Mutations in a minibinder against an AAA family ATPase

The target was an AAA family ATPase from Gammaproteobacteria, possibly a single domain of the full protein.

Target sequence: MVTPALSLADLGPRICILGPSNSGKSTLAHAIAHKTALPLVHLDQLYHLPNTHWQARGEAEFLQLHQAAIAEHRWVMDGNYVRCLPDRLARATGLILLEISTTRSVLRYFRRTLLDAQRVGGVVAAGQQERISWEMLRYLLLYTRSKQPRNREMFASWQQPKLLLSSAAELQACYQAWGLTR

The binder was a helical protein of 74 residues.

Starting design: PSRRALFAAQRIRRMFVDGLTPEEILRIMRAQEGPAAYDRYKDMLLSGAPPREFAARYLRDNGYSDAQVERILR

A model of the two together, with the target as the first chain:
Amino acid sequence: MVTPALSLADLGPRICILGPSNSGKSTLAHAIAHKTALPLVHLDQLYHLPNTHWQARGEAEFLQLHQAAIAEHRWVMDGNYVRCLPDRLARATGLILLEISTTRSVLRYFRRTLLDAQRVGGVVAAGQQERISWEMLRYLLLYTRSKQPRNREMFASWQQPKLLLSSAAELQACYQAWGLTR
Amino acid sequence: PSRRALFAAQRIRRMFVDGLTPEEILRIMRAQEGPAAYDRYKDMLLSGAPPREFAARYLRDNGYSDAQVERILR
């Protein structure tokens, strides 16, 4: 059994969680926030107008909300928004970086895209079902194979408590060791 | 209309949400979709077009009607 190198307490009261959107970071952030009673912040929700998926806030408004959120003493924050990452790291006490299996990432994108297509199925013509071509599969694989060297460099230089989760097994070990529920 | 374009639009949305610069987004688009995509979207991205406006243009260029675009980009 793989055991995480840090306890949840070692990460302190301001935990920054980074990783690809389909890596399970939001689920982990929710579980940690629930376990620790730390307030949960999803950067995607700050980035967009309420109840929208495509209407970004103006940049000044987003920055104001972002700076107000990180100024708090306690939080768990998931999200990548790399242009503001230095500000988050200046406040963070603990860092978790997820680099999870390509297979799970592909499955999450596949499900999300199918759900969106079903919602617009009458618009895209339901009779054109299952146009999952090999080009679509190759595109999904290329998307999920992208490495984030910037994240790895930042992680290496971070001098406070940190944890890298690079497999489903390591992520599961955190759930078990920290008593988290999904 | 192409399901691949829908996947690509969602990925481009993610790049905006992750805070990538227009230059970084264009570089990725060039690598994934070729120099024609770079040329087609360069001016719009570098001028700072909002993510929804960009995604709408992208989907229409890939065969989605205006009604379809409005429904997808709620």

The site was largely helical. The binder's first helix reached from the target's Thr113, Met136, Tyr139 and Tyr143 across to its Asp44 and Tyr47, while the later helices met the target's Trp54 and Val120 on neighbouring stretches. All structures and binding changes described here came from computation, not experiment. Each design was made from, and compared with, the best one so far, called the parent.

1. Gly19 to Met changed a binder loop residue whose backbone hydrogen-bonded to the target's Arg83. In this variant, the predicted interaction was greatly weakened, and the parent was kept. No reliable bound arrangement emerged. Glycine can adopt backbone angles that other residues resist, and this turn may have needed them.

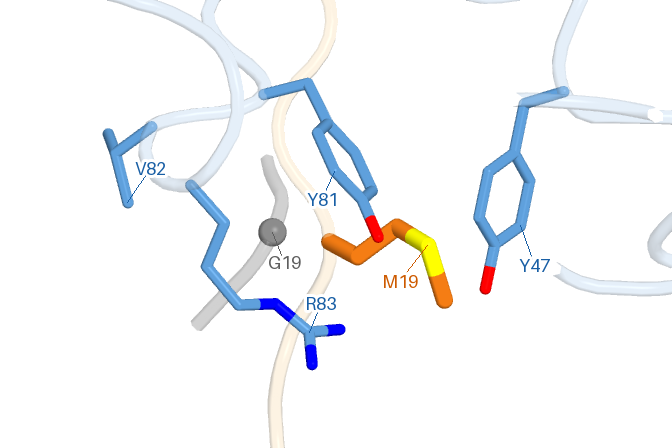
Gly19 to Met, laid onto the parent's pose near the target's Tyr81, Val82 and Arg83, with the old side chain gray, the new one orange and target residues blue. Only one of the repeated predictions is pictured each time, with dashes for its possible hydrogen bonds; a bond that most other predictions lack is treated as absent in the text.

2. Ala55 to Gln was paired with Arg74 to Glu. The alanine had rested on the target's Trp54, and the arginine had lain near the like charge of the target's Arg119. The pair seemed to hurt predicted binding badly and was dropped. The binder could not be placed with confidence, so any benefit from reversing the charge could not be seen.

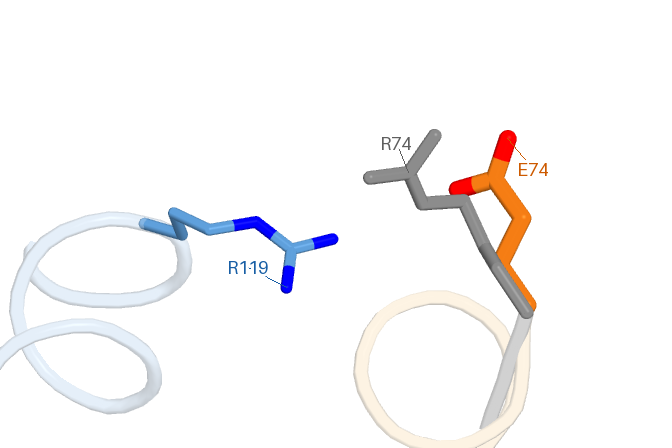
Arg74 to Glu, overlaid on the parent's pose beside the target's Arg119.

3. Glu33 to Asp shortened a residue that grazed the target's Tyr139, and Arg52 to Ile replaced one lying against the target's Trp54. Modelled engagement faded sharply, so the parent stood. No dependable complex was obtained. Arginine stacks well on tryptophan, and losing that may have mattered, but the two mutations were not separated.

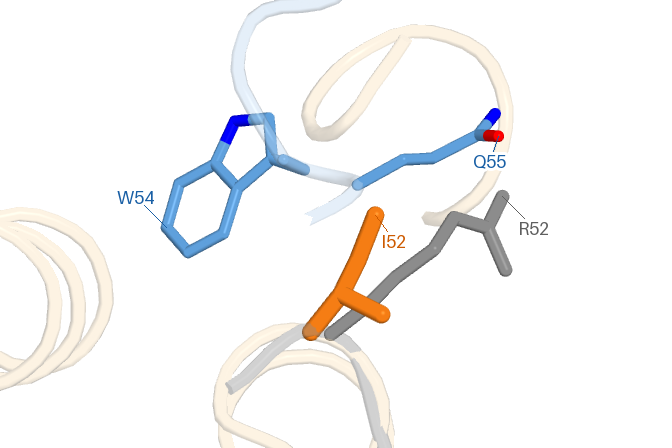
Arg52 to Ile, overlaid on the parent's pose near the target's Trp54 and Gln55.

4. Leu6 to Val and Ala8 to Asn altered first-helix residues that only brushed the target's Ala117 and Tyr139, respectively. The interaction was predicted to be much weaker, and neither was kept. The binder's position became uncertain. Such light contacts hardly explained the loss, though both new residues favor helices less than the old ones.

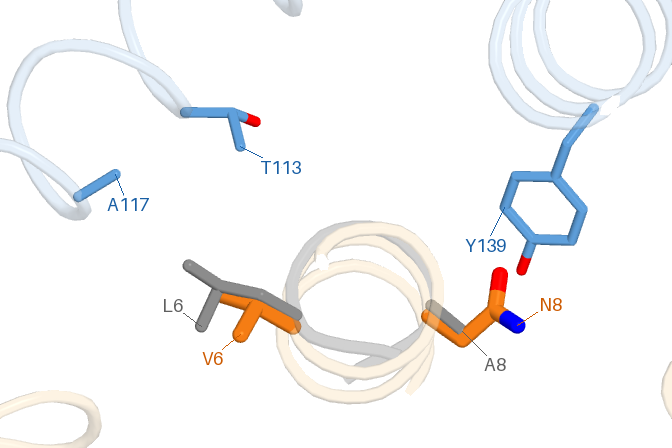
Leu6 to Val and Ala8 to Asn, overlaid on the parent's pose near the target's Thr113, Ala117 and Tyr139.

5. Arg3 to Ile came with Phe7 to Asn. The arginine had touched the target's Met136, and the ring had sat against the target's Thr113, Tyr139 and Leu140. Together they appeared to do severe harm to computed binding and were discarded. No credible pose remained. A small polar residue in a mostly nonpolar patch made Asn7 the likelier cause, although it was not tested alone.

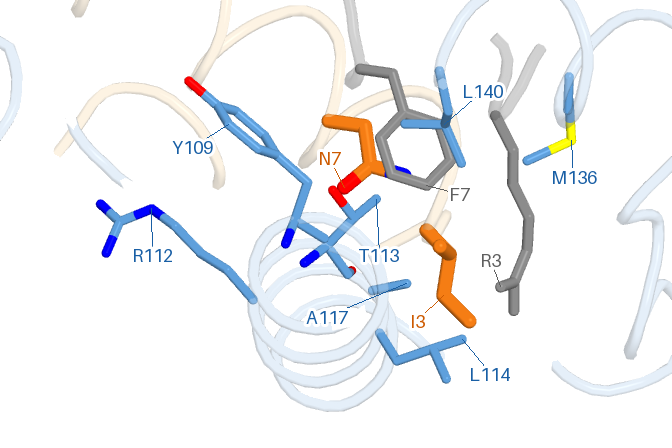
Phe7 to Asn and Arg3 to Ile, overlaid on the parent's pose near the target's Thr113, Leu114, Met136 and Leu140.

6. Arg3 to Leu, alone, replaced the side chain that touched the target's Met136. Predicted engagement intensified, and this design became the parent. Leu3 settled against the target's Ile132. The binder's Leu6, Phe7 and Arg13 also gained contacts with the target's Asp116, Glu135 and His53, respectively. A nonpolar, helix-friendly residue probably suited these greasy surroundings and helped seat the helix.

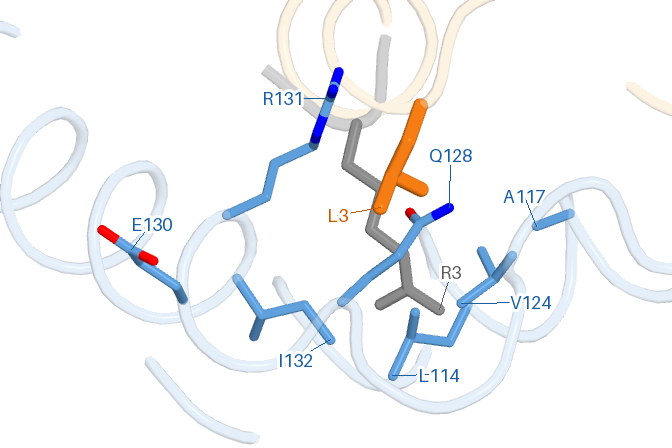
Arg3 to Leu, with the target's Leu114, Ala117, Glu130 and Ile132.

7. Arg14 to Met was combined with Ala55 to Ile. The arginine had touched the target's Ser21 and formed a salt bridge with its Asp44, while the alanine lay on its Trp54. The modelled interaction was weakened, and the parent stayed. Met14 turned to the target's Tyr139 and Tyr143, and Ile55 still met the tryptophan. The binder's Arg13 lost its hold on the target's His53, suggesting a shift that either mutation could have caused.

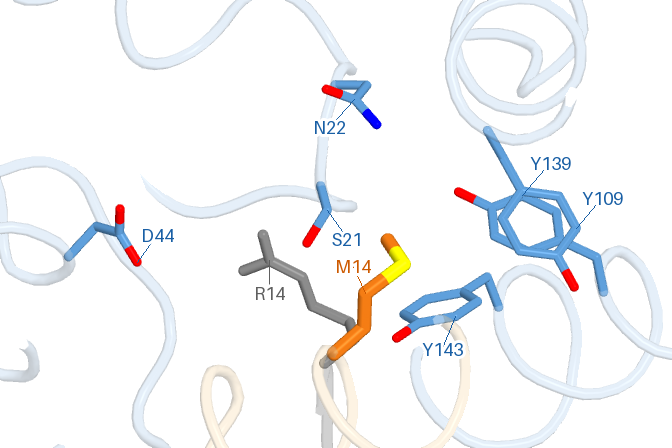
Arg14 to Met, with the target's Ser21, Asp44, Tyr139 and Tyr143.

8. Arg14 to Pro and Ala55 to Leu revisited those residues, the first at the target's Ser21 and Asp44, the second at its Trp54. They seemed to damage predicted binding heavily and were set aside. Leu55 kept the tryptophan contact, but Pro14 scarcely reached the serine. Proline cannot donate a backbone hydrogen bond and may have distorted the first helix.

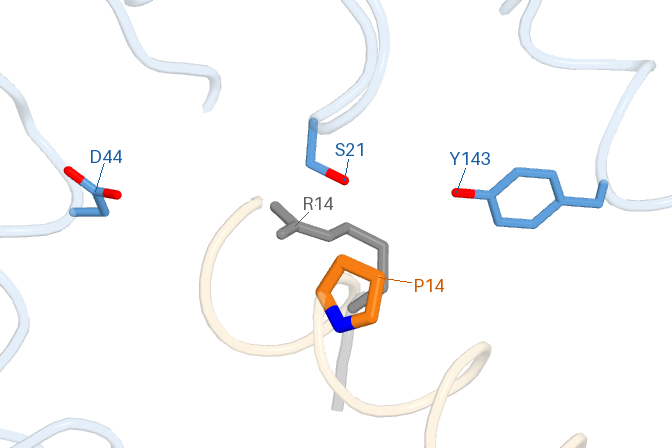
Arg14 to Pro, with the target's Ser21, Asp44 and Tyr143.

9. Leu73 to Thr changed a residue in the binder's tail that leaned on the target's Trp54. Engagement was expected to remain about steady, and the parent was retained. Thr73 touched the same ring. The binder's Ile72 gained a backbone hydrogen bond to it while losing contact with the target's Asp116. The full bulk of leucine was apparently unnecessary here.

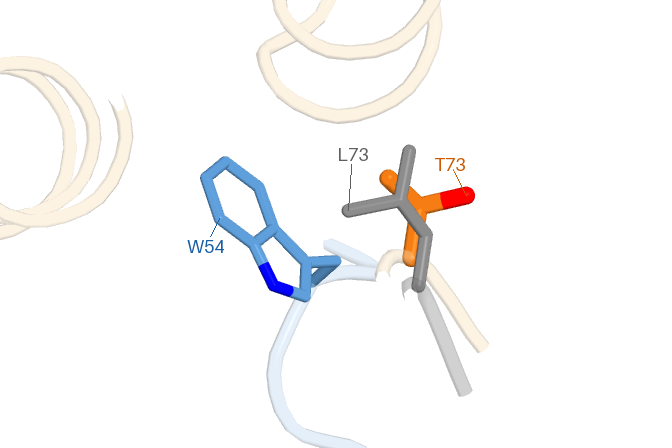
Leu73 to Thr, with the target's Trp54.

10. Arg14 to Gln, at the target's Ser21 and Asp44, accompanied Val17 to Arg, where valine had packed against the target's Asp44 and Tyr47. The computed interaction was far weaker, and both were dropped. Gln14 made only glancing contacts. Arg17 kept the valine's partners, reached the target's His48 and took over the salt bridge to Asp44. Supplying that charge pair from another position was evidently not enough.

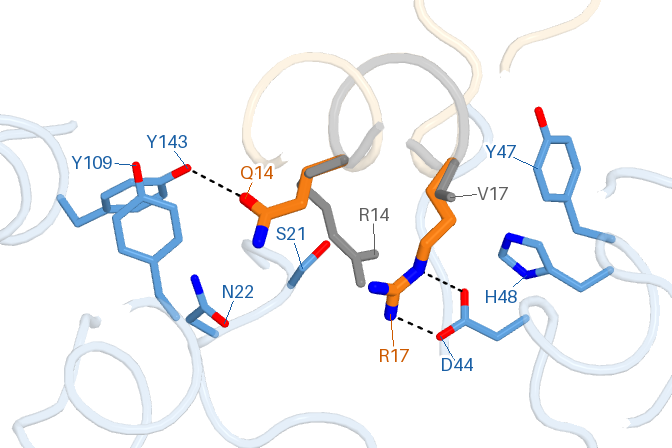
Val17 to Arg and Arg14 to Gln, with the target's Ser21, Asp44, Tyr47 and His48.

11. Val17 to Ser acted alone on the residue lying against the target's Asp44 and Tyr47. It seemed to hurt predicted binding and was not kept. Ser17 held only the tyrosine contact, and the binder's Phe7 lost touch with the target's Glu135. Serine probably offered too little nonpolar surface to cover this patch.

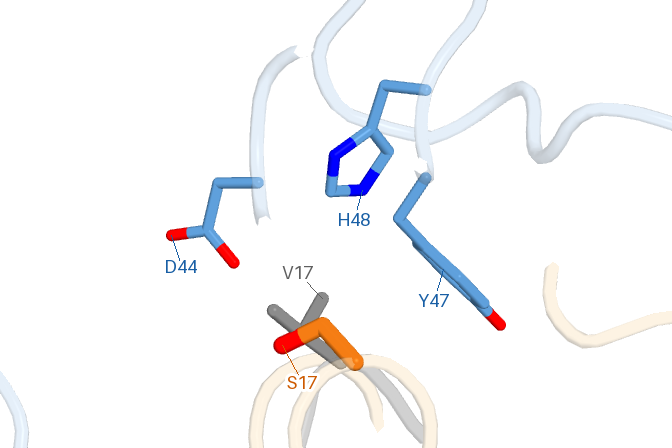
Val17 to Ser, with the target's Asp44, Tyr47 and His48.

12. Val17 to Met, again at the target's Asp44 and Tyr47, was joined by Gln32 to Ala, which had no consistent target contact in this parent. Modelled engagement grew stronger, and both passed into a new parent. Met17 kept the old contacts and extended to the target's His48. Ala32 packed against the target's Tyr139, its backbone hydrogen-bonding to the target's Arg138. Longer nonpolar reach at one position and a closer approach at the other could each have helped.

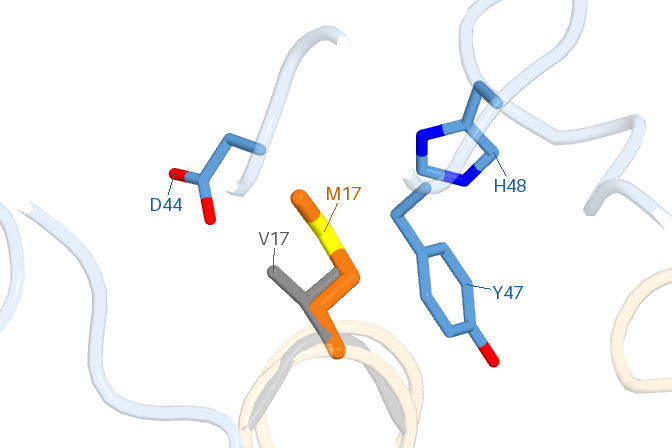
Val17 to Met, with the target's Asp44, Tyr47 and His48.

13. Ala31 to Glu and Ala32 to Leu enlarged two second-helix residues. The first had touched the target's Leu142, the second its Arg138 and Tyr139. The interaction was predicted to weaken, so the parent remained. Glu31 formed a salt bridge with that arginine, and Leu32 touched all three residues. However, the binder's Leu3 and Leu6 came off the target's Thr113, so the added bulk may have displaced the first helix.

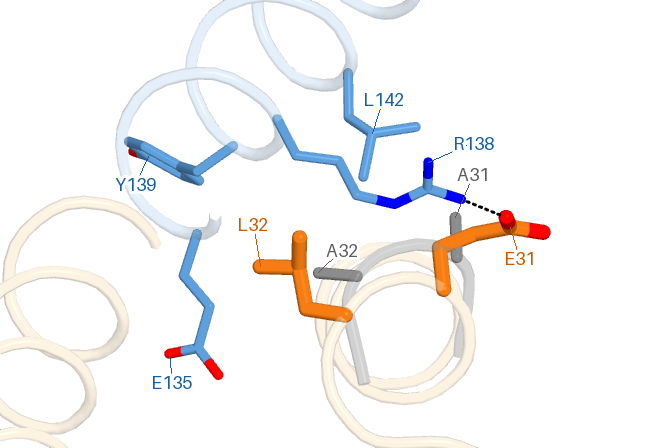
Ala32 to Leu and Ala31 to Glu, with the target's Arg138, Tyr139 and Leu142.

14. Met15 to Val shortened a side chain resting on the target's Tyr139 and Tyr143, and Arg52 to Lys changed one on its Trp54. The pair appeared very harmful to computed binding and was rejected. No trustworthy placement was found. Valine lacks methionine's reach, and lysine lacks arginine's flat stacking group, so either could have been responsible.

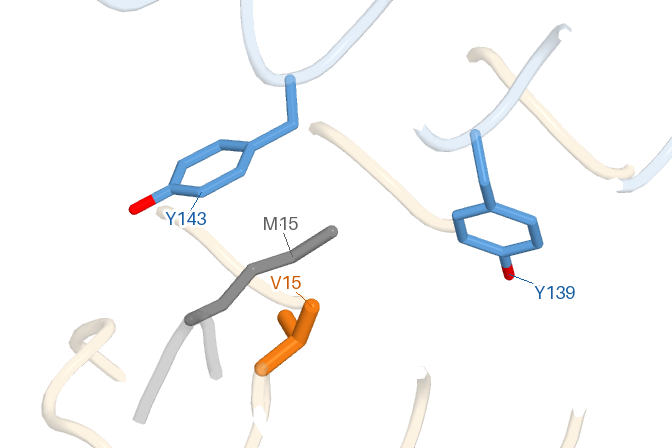
Met15 to Val, overlaid on the parent's pose near the target's Tyr139 and Tyr143.

15. Met17 to Lys was paired with Arg71 to Ala. The methionine had covered the target's Asp44, Tyr47 and His48, while the arginine had packed on the target's Val120 and hydrogen-bonded to its backbone. Predicted engagement faded, and the parent was kept. Lys17 retained all three contacts and added a salt bridge to the aspartate, but Ala71 hardly reached the valine. The lost hydrogen bond or the cost of burying a charge may have outweighed the gain.

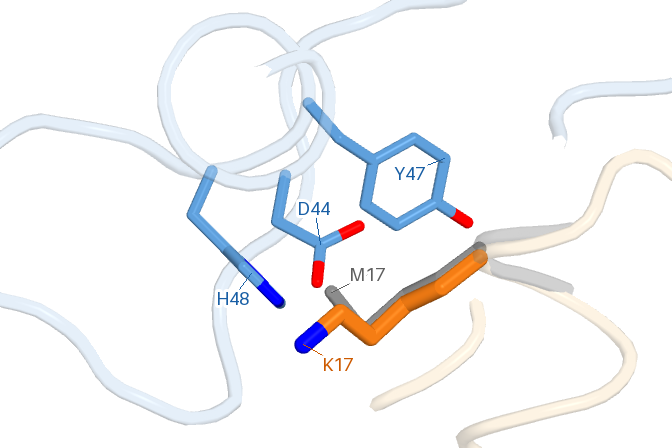
Met17 to Lys, with the target's Asp44, Tyr47 and His48.

16. Arg11 to Thr, which had lain against the target's Tyr109 and Tyr139, was combined with Leu73 to Thr at the target's Trp54. The modelled interaction was strengthened, and both were carried into a new parent. Thr11 hydrogen-bonded to Tyr109 and packed on the target's Tyr139 and Tyr143, while Thr73 stayed on the tryptophan. The binder's Arg14 gave up its salt bridge with the target's Asp44 and moved against Tyr109 and Tyr143. Since Thr73 had been neutral in an earlier parent, the compact Thr11 was the likelier source of the gain.

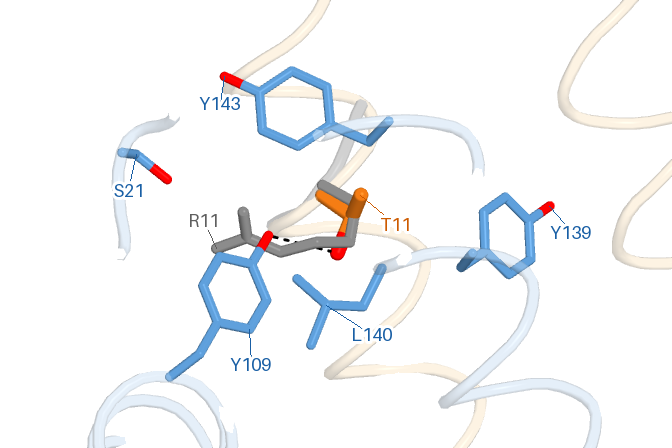
Arg11 to Thr, with the target's Tyr109, Tyr139 and Tyr143.

17. Ala32 to Ser came with Glu33 to Asn. The alanine had packed on the target's Arg138 and Tyr139, with a backbone hydrogen bond to the former. The glutamate had hydrogen-bonded to that tyrosine and sat near the like charge of the target's Glu135. The mutations seemed to hurt predicted binding greatly and were dropped. Asn33 hydrogen-bonded to both its neighbours on the target, but Ser32 lost the arginine, and the binder's Ile28 left the target's Leu142. Two weaker helix formers may have loosened this segment.

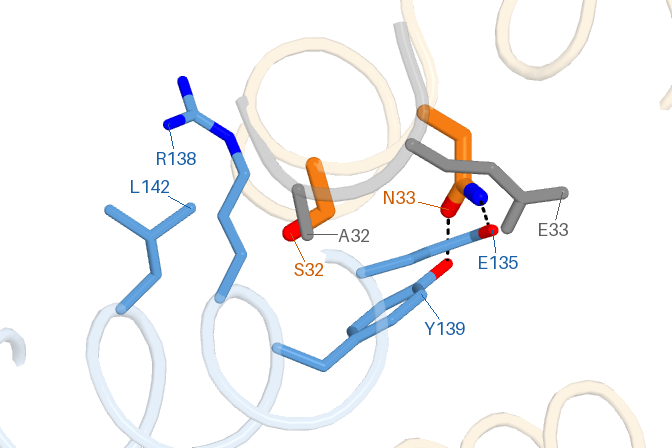
Ala32 to Ser and Glu33 to Asn, with the target's Glu135, Arg138, Tyr139 and Leu142.

18. Ala32 to Pro, alone, changed the residue packed on the target's Tyr139 and backbone-bonded to its Arg138. Computed engagement fell steeply, and the parent stood. The complex could no longer be modelled with confidence. Proline probably disrupted the second helix where its backbone met the target.

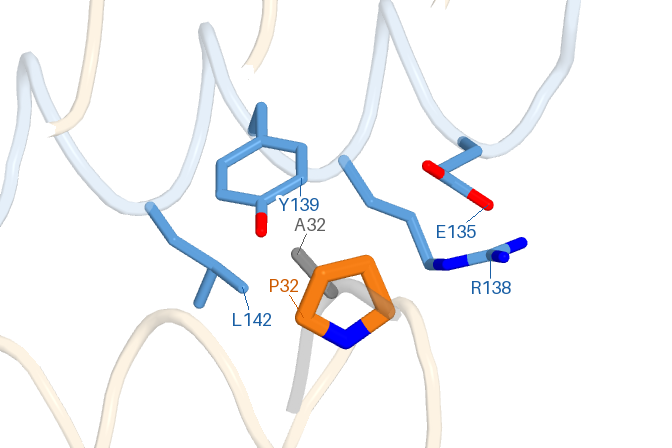
Ala32 to Pro, overlaid on the parent's pose near the target's Arg138 and Tyr139.

Design 16 was the best overall, with a confidently modelled interface and predicted binding far better than the start. It carried Arg3 to Leu, Arg11 to Thr, Val17 to Met, Gln32 to Ala and Leu73 to Thr.

Final design: PSLRALFAAQTIRRMFMDGLTPEEILRIMRAAEGPAAYDRYKDMLLSGAPPREFAARYLRDNGYSDAQVERITR

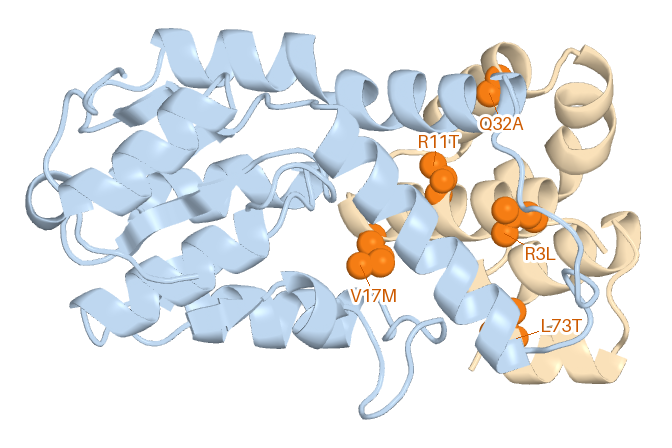
The whole final complex, with the target pale blue, the binder pale orange and the side chains that differ from the start as orange spheres.

The predictions favored an intact first helix carrying most of the interface. It did best with leucine at position 3 and phenylalanine at 7, against the target's Thr113 and Met136. Among the target's Tyr109, Tyr139 and Tyr143, the preferred combination was a small hydrogen-bonding threonine at 11, arginine at 14 and methionine at 15. Position 17 suited a long, uncharged side chain over the target's Asp44, Tyr47 and His48.

Elsewhere, the predictions favored glycine at binder position 19 and a small helix-forming residue at 32, close to the target's Arg138 and Tyr139. The best design also kept Arg52 and Ala55 on the target's Trp54 and Arg71 at its Val120, while position 73 accepted leucine or threonine. Many of these preferences came from paired mutations and remained tentative.

The predictions argued against proline in the contacting helices, small polar residues at 7 or 17, and extra bulk at 31 and 32. They also gave little reason to chase salt bridges: every mutation that introduced one belonged to a design that fared worse, and the best design had given up the one to the target's Asp44.